# Reshaping a nanobody against the exodeoxyribonuclease 7 small subunit

Our starting design is a 119-residue nanobody that rests all three CDR loops against a largely helical surface of its target, the exodeoxyribonuclease 7 small subunit from Actinomycetes. Every structure and outcome here is computed rather than measured, so real binding may differ.

Target sequence: MTPSSKDAPSTAQRAASYESARDELAEVVARLEAGGLSLDESLTLWERGEKLAAICTRFLDGARERVEQALRTAPDSGAADAGGDEPEA

Starting nanobody: EVQLVESGGGLVQAGGSLRLSCAASGFTFRLYSMGWYRQAPGKQRVVVASISLGGRTDYPDSVKGRFTISRDNAKNTVYLQMNSLKPEDTAVYYCAKDLIIGLDEGTHWGQGTQVTVSS

In silico complex, binder last:
Amino acid sequence: MTPSSKDAPSTAQRAASYESARDELAEVVARLEAGGLSLDESLTLWERGEKLAAICTRFLDGARERVEQALRTAPDSGAADAGGDEPEA
Amino acid sequence: EVQLVESGGGLVQAGGSLRLSCAASGFTFRLYSMGWYRQAPGKQRVVVASISLGGRTDYPDSVKGRFTISRDNAKNTVYLQMNSLKPEDTAVYYCAKDLIIGLDEGTHWGQGTQVTVSS
């Protein structure tokens, strides 16, 4: 029996990761828009932007699923119009 | 090719300070986030500081207030100022390119520099 000693990141860790990824994505986009990069540098920075965007998307999807699960497990939860608004930019 | 060379490690008494340096080459330094992680023998590596291309810094609670990362884009160098050192800070410290807080992933790292804190 070999129980795992590593768990998924805590809620606080995930929130910090999202904010860091979001803020760095904004910096990457700003640098790409400023111009003056070689093609290779632009592609590298664009690829980093894609990775950061994927991190942000995974966090937002996980948050939506947790909300939907909480609504589904409440004792007298009815069908509610939960979620559907975009996050603020 | 990407090269990262750490220096500044050594033996220091608890409560003391060290400043680590990381000389970077082979890429356009100012366009990348950089960071420091550390690894003690038999332990998982952990990120202790990151700095974005725009200069935003992040630290885990275990070192916040004691460690300060900075960068000098004109010299292609990242620094880690470590104050109020504790024996638990003993580890090999690595400079890393493209370090993202929360993922513990850099794309390149150096050979590391040993920091030993005696009580």

Numbering runs sequentially along each chain, without an antibody scheme. CDR1 lies near target R31, E41 and T44. CDR2 faces the acidic target residues D23, E24 and E27. CDR3 pairs with target R48 and K51 and leans on the target's hydrophobic L52 and I55.

Each candidate makes one or more swaps in the template, meaning the best design so far.

## D58L

Binder D58, in CDR2, hydrogen-bonds to target S20. Is D58L bad news for binding?

Prediction: No, it is neutral news, and the template stays. Leucine only grazes target S20, while the backbone of binder I101 picks up a hydrogen bond there. The original bond seems replaceable.

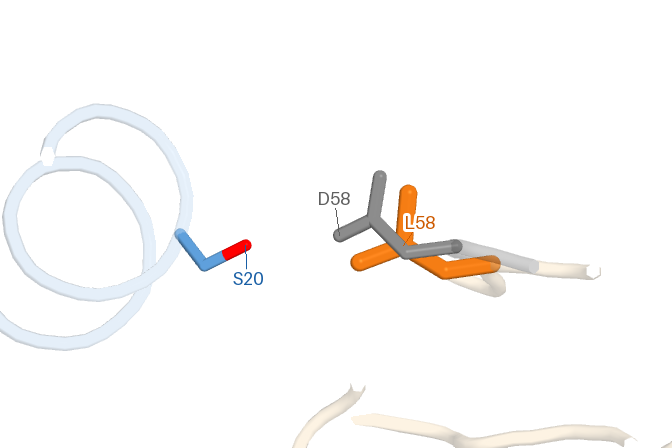
D58L beside target S20, with the old side chain in gray, the new one in orange and target residues in blue. The close-ups each come from a single predicted structure, whose polar contacts are dashed; the discussion ignores those that don't recur across predictions.

## L31I + L53Y + I101M

Binder L31 in CDR1 touches target R31, L37 and E41. Binder L53 in CDR2 lies against target E27, V28 and R31, and I101 in CDR3 against target S20. Does L31I + L53Y + I101M leave binding intact?

Prediction: No, it impairs binding severely. The nanobody cannot be placed reliably, so there are no new contacts to tell us which swap is responsible.

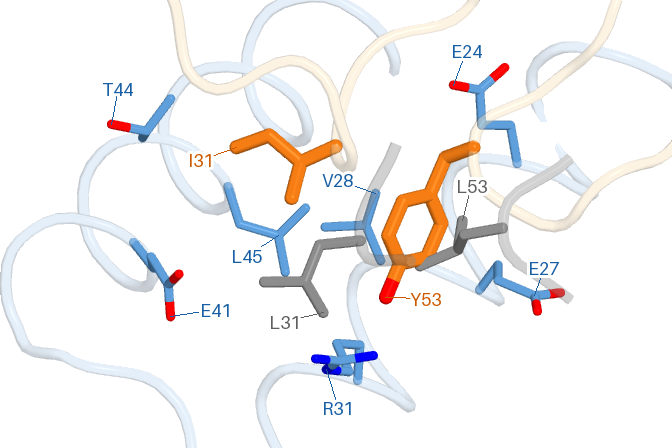
L53Y and L31I near target E27, V28, R31, E41 and L45.

## R56S + L103W

Binder R56 in CDR2 forms salt bridges with target E24 and E27, touches D23 and hydrogen-bonds to the S20 backbone. Binder L103 in CDR3 rests on target I55. Does R56S + L103W make the nanobody stick better?

Prediction: No, binding gets worse, and no dependable pose emerges. Removing a positive charge from an acidic patch is a plausible cost, though the bulky tryptophan could also contribute.

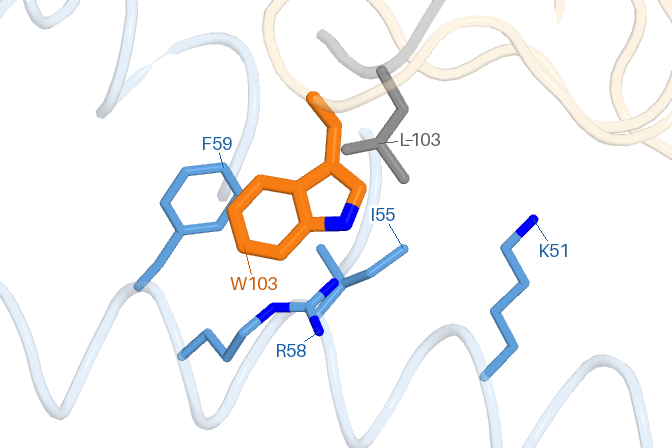
L103W with target K51, I55, R58 and F59.

## G102I + L103I

In CDR3, G102 brushes target Q13 and S17, while binder L103 contacts target I55. Is binding enhanced by G102I + L103I?

Prediction: No, it is essentially unaltered, and neither swap is kept. Binder I102 finds no lasting partner, and I103 only skims target S17. The leucine's contact with target I55 appears dispensable.

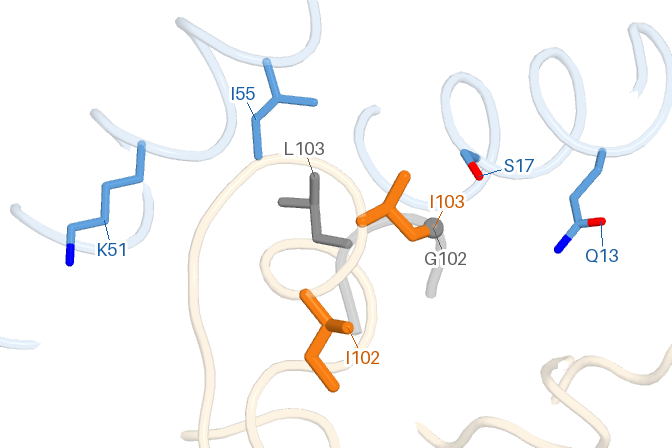
G102I and L103I with target Q13, S17, K51 and I55.

## T28S + R56L + L99K

Binder T28 in CDR1 touches and hydrogen-bonds to target E41. Binder R56 pairs with target E24 and E27, and L99 in CDR3 has no stable contact. Does binding survive T28S + R56L + L99K intact?

Prediction: No, it weakens. Binder L56 lies against target D23 and E27 but cannot form salt bridges, and neither S28 nor K99 of the binder holds a contact. The lost polar interactions may explain this, but we cannot separate the swaps.

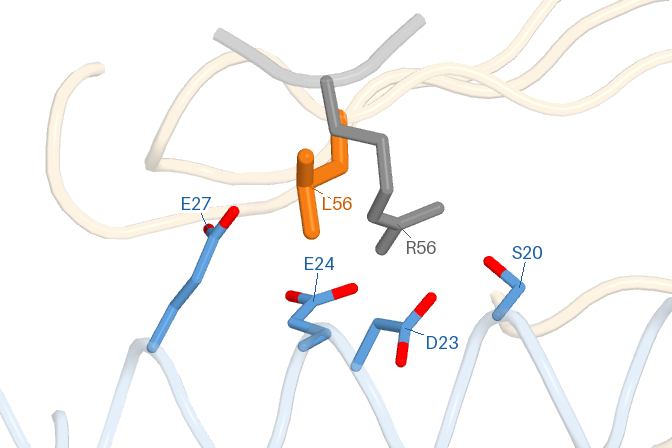
R56L among target S20, D23, E24 and E27.

## G54S

Binder G54 in CDR2 hydrogen-bonds through its backbone to target E27. Does G54S raise, lower or preserve binding?

Prediction: It preserves it, and the template is unchanged. Serine keeps the backbone bond and adds another to target E27. An extra hydrogen bond can bring little, perhaps because both partners must give up water to make it.

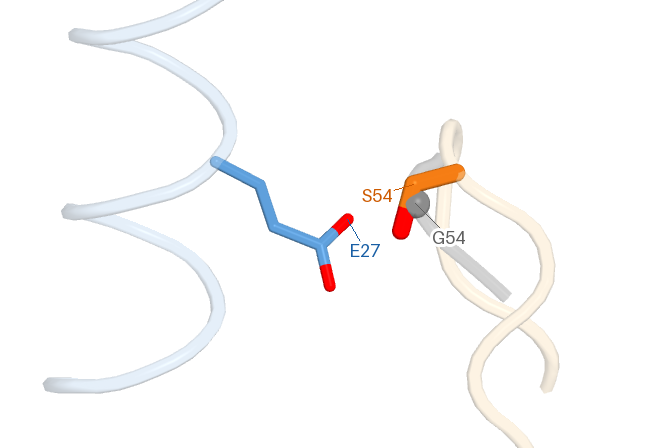
G54S next to target E27.

## I100T

Binder I100 in CDR3 makes a hydrophobic contact with target L52. Is I100T bad news for binding?

Prediction: No, good news: binding rises, and this candidate becomes the template. Threonine settles against target S20 and A21, while binder I101 now reaches target K51 and L52. Some contacts go, including the salt bridge from binder R56 to target E27. The smaller side chain probably lets CDR3 sit more comfortably.

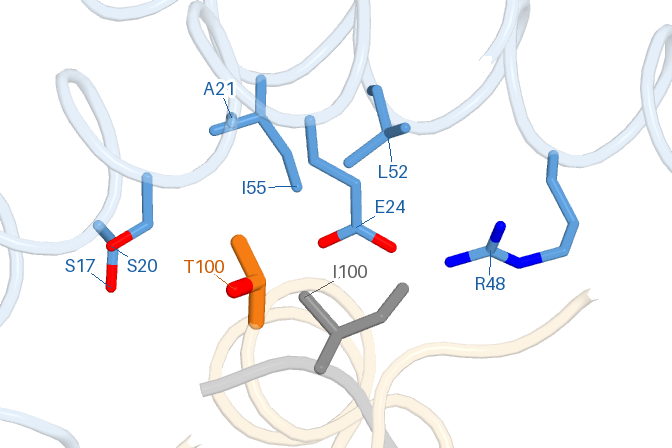
I100T with target S20, A21, R48 and L52.

## G54H

Back in CDR2, G54 offers target E27 a backbone hydrogen bond. Does G54H leave binding intact?

Prediction: No, it impairs binding badly. Histidine retains the bond and presses against target E27, while binder L31 loses touch with target T44. These contacts hardly explain so large a drop. Since serine is tolerated, the position may have room only for small residues.

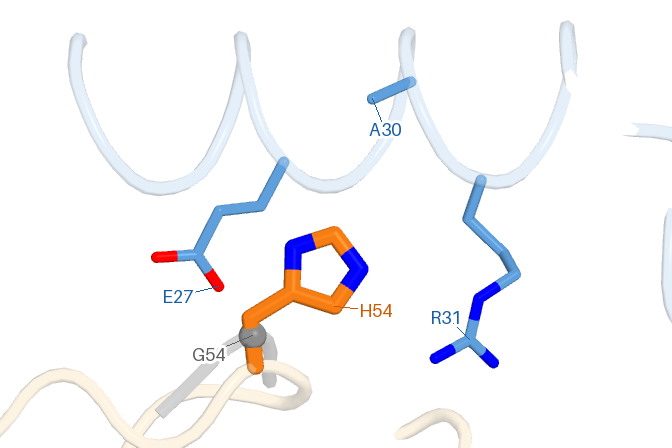
G54H near target E27, A30 and R31.

## L31N

In this template, binder L31 nestles against target E41, T44 and L45, and its backbone hydrogen-bonds to target R48. Does L31N make the nanobody stick better?

Prediction: No, binding gets far worse, and the pose becomes uncertain. Asparagine is close to leucine in size but polar, which suggests that this site depends on hydrophobic packing.

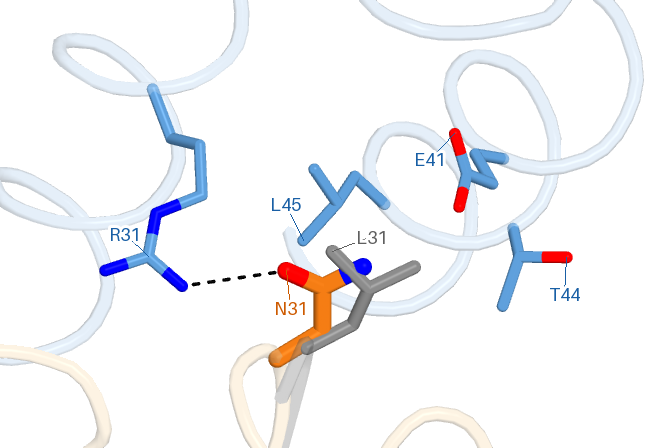
L31N with target R31, E41, T44 and L45.

## D104G

Binder D104 in CDR3 touches target I55 and forms a salt bridge with target R58. Is binding enhanced by D104G?

Prediction: No, it is diminished. Glycine keeps neither contact, and binder R56 shifts its salt bridge from target D23 to E27. The lost charge pair with target R58 is a likely cost, and glycine may also loosen the loop.

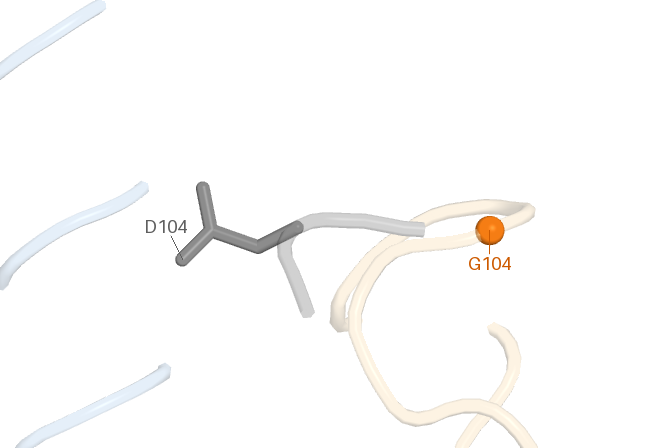
D104G with the old binder laid onto the new pose, and no target residue close enough to draw.

## S33K + R56K + D98Y

Binder S33 in CDR1 hydrogen-bonds to target E24, and binder R56 pairs with target D23. D98 in CDR3 forms a salt bridge with target R48 while sitting near the like-charged target E24. Does binding survive S33K + R56K + D98Y intact?

Prediction: No, it weakens sharply, leaving no trustworthy pose to inspect. Tyrosine cannot replace the salt bridge to target R48, but this candidate alone does not clear the lysines.

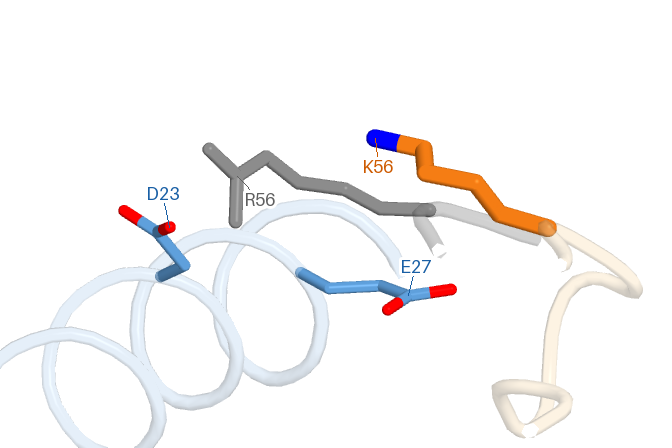
R56K beside target D23 and E27.

## R30E + L53F + E105G

Binder R30 in CDR1 pairs with target E41, close to the positive target R31. Binder L53 touches target E24, E27 and V28, and E105 in CDR3 pairs with target K51. Does R30E + L53F + E105G raise, lower or preserve binding?

Prediction: It lowers it greatly. Binder E30 now faces a like charge in target E41, and binder G105 has no partner. The phenylalanine spreads over target E27, V28, R31 and L45. Repulsion, lost salt bridges and the ring's bulk could all play a part.

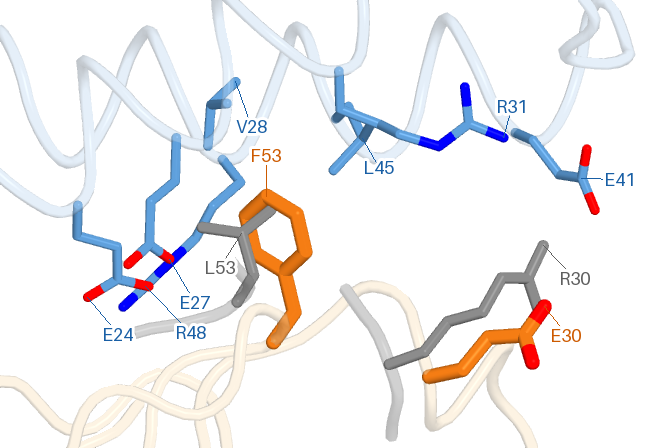
L53F and R30E with target E27, V28, R31, E41 and L45.

## L53Y

Binder L53 sits against target E24, E27 and V28. Is L53Y on its own bad news for binding?

Prediction: Yes, binding suffers heavily. Tyrosine touches target E27 and R31, giving up E24 and V28. Every candidate with an aromatic ring here has fared much worse, so leucine's compact, branched shape probably fits this helix better.

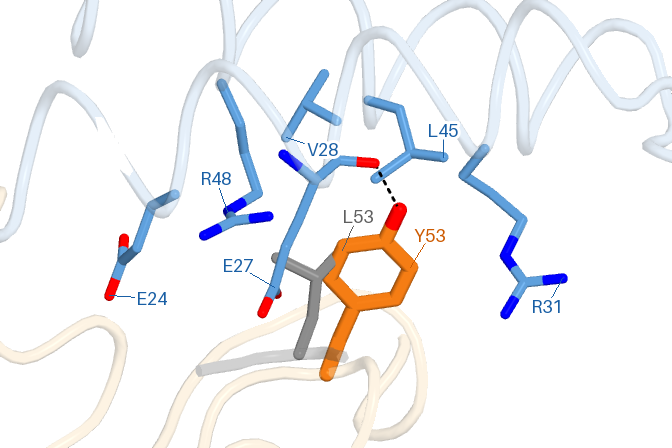
L53Y among target E24, E27, V28 and R31.

## T100Y

Binder T100 rests on target S20 and A21. Does T100Y leave binding intact?

Prediction: No, it impairs binding. Tyrosine keeps the contact with target S20 but loses A21. With threonine ahead of both isoleucine and tyrosine, this position seems to prefer a small side chain.

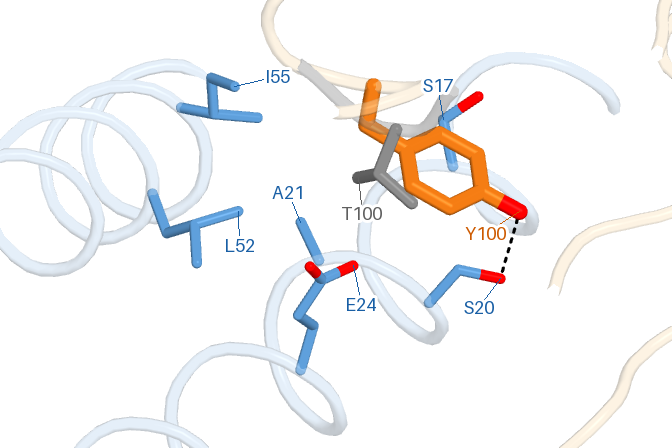
T100Y with target S17, S20, A21 and L52.

## Y32H + T100V + G102F

Binder Y32 in CDR1 leans on target T44 and R48, and binder T100 on target S20 and A21. Binder G102 has no persistent contact. Does Y32H + T100V + G102F make the nanobody stick better?

Prediction: Yes, binding improves, and all three swaps enter the template. The pose shifts. Binder H32 touches target T44, V100 meets target S17, and F102 covers target Q13 and A16. Binder I101 leaves target K51 and L52 and gains a backbone hydrogen bond to target S17. The new packing along this stretch of helix may be the benefit, though no single swap can take the credit.

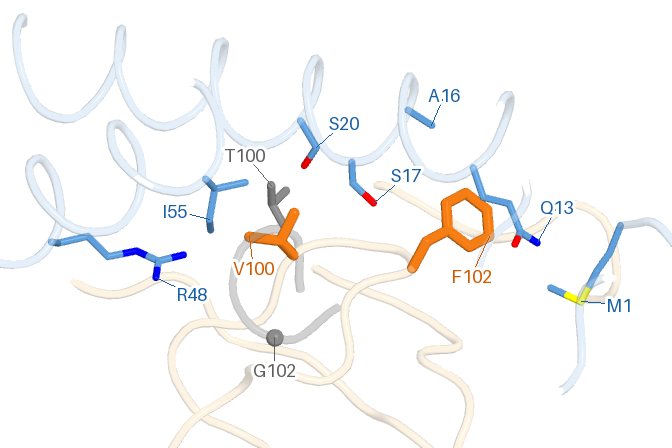
T100V and G102F with target Q13, A16, S17 and S20.

## S33K + R56K

Binder S33 now hydrogen-bonds to target E24 and R48, while binder R56 touches target D23 and pairs with target E27. Is binding enhanced by S33K + R56K?

Prediction: Yes, it is enhanced, and both lysines join the template. Binder K33 hydrogen-bonds to target S20 and lies along target E24, and binder K56 forms a salt bridge with target D23. Added positive charge plausibly suits this acidic patch. The same pair fared badly alongside D98Y, which casts suspicion on that swap, although the template also differed.

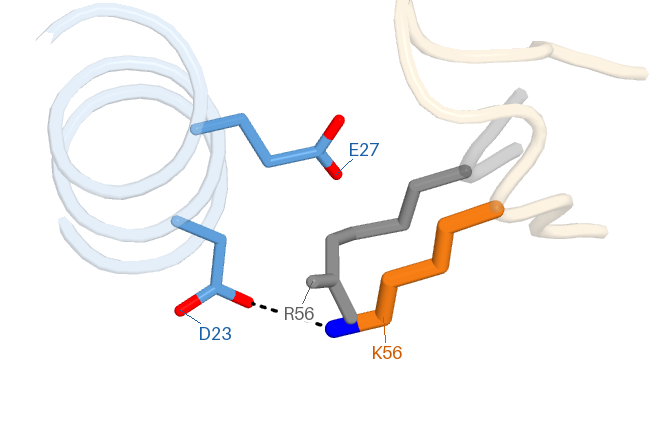
R56K with target D23 and E27.

## K33S + V100I

Binder K33 engages target S20 and E24, and binder V100 touches target S17. Does binding survive K33S + V100I intact?

Prediction: No, it weakens, so the template stands. Serine hydrogen-bonds to target E24, and isoleucine contacts target S17 and A21. Losing the positive charge may hurt, as may enlarging position 100, but the two effects are not separated.

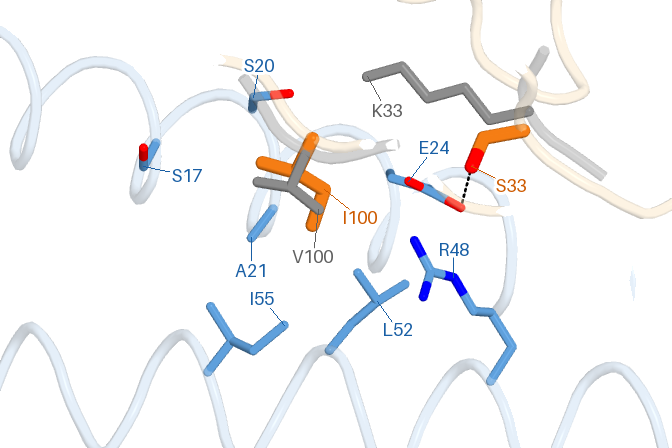
V100I and K33S with target S17, S20, A21 and E24.

## What this target wants from a binder

The best design is the candidate made by S33K + R56K. Relative to the start it carries Y32H + S33K + R56K + I100V + G102F, and it is predicted to bind far better, with a confidently modelled interface.

Final nanobody: EVQLVESGGGLVQAGGSLRLSCAASGFTFRLHKMGWYRQAPGKQRVVVASISLGGKTDYPDSVKGRFTISRDNAKNTVYLQMNSLKPEDTAVYYCAKDLVIFLDEGTHWGQGTQVTVSS

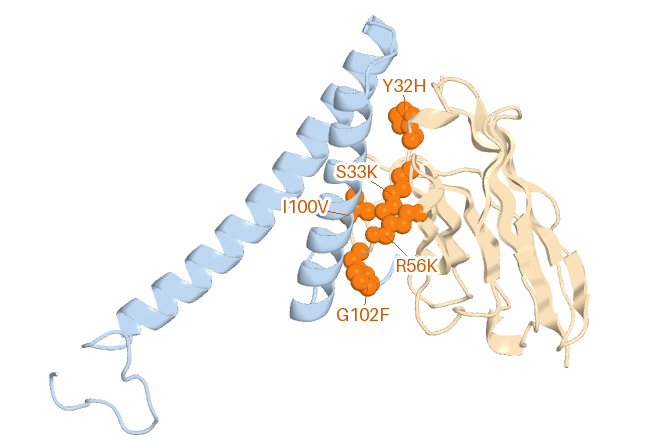
The whole final complex, with the target in pale blue, the binder in pale orange and side chains that differ from the start as orange spheres.

The predictions favor positive side chains facing the target's acidic patch of D23, E24 and E27, here lysines at binder positions 33 and 56, whose benefit is seen only as a pair. They also favor leucine at binder 31, against target E41 and L45, and at binder 53, against target E27. Binder S52 and the backbone of a small residue at 54 supply hydrogen bonds to that same glutamate.

In CDR3, the favored designs have a small branched residue, threonine or valine, at 100. In the best one, binder V100, I101, F102 and L103 form a hydrophobic run along target Q13, A16 and S17. Oppositely charged pairs complete the modelled interface: binder D98 with target R48, binder E105 with target R58, and binder R30 with target E41.

The predictions argue against an aromatic ring at binder 53, histidine at 54, tyrosine at 100, polar asparagine at 31 and glycine in place of D104. Removing the charges at binder 30, 56, 98 or 105 also looks risky, though that evidence comes only from combined swaps.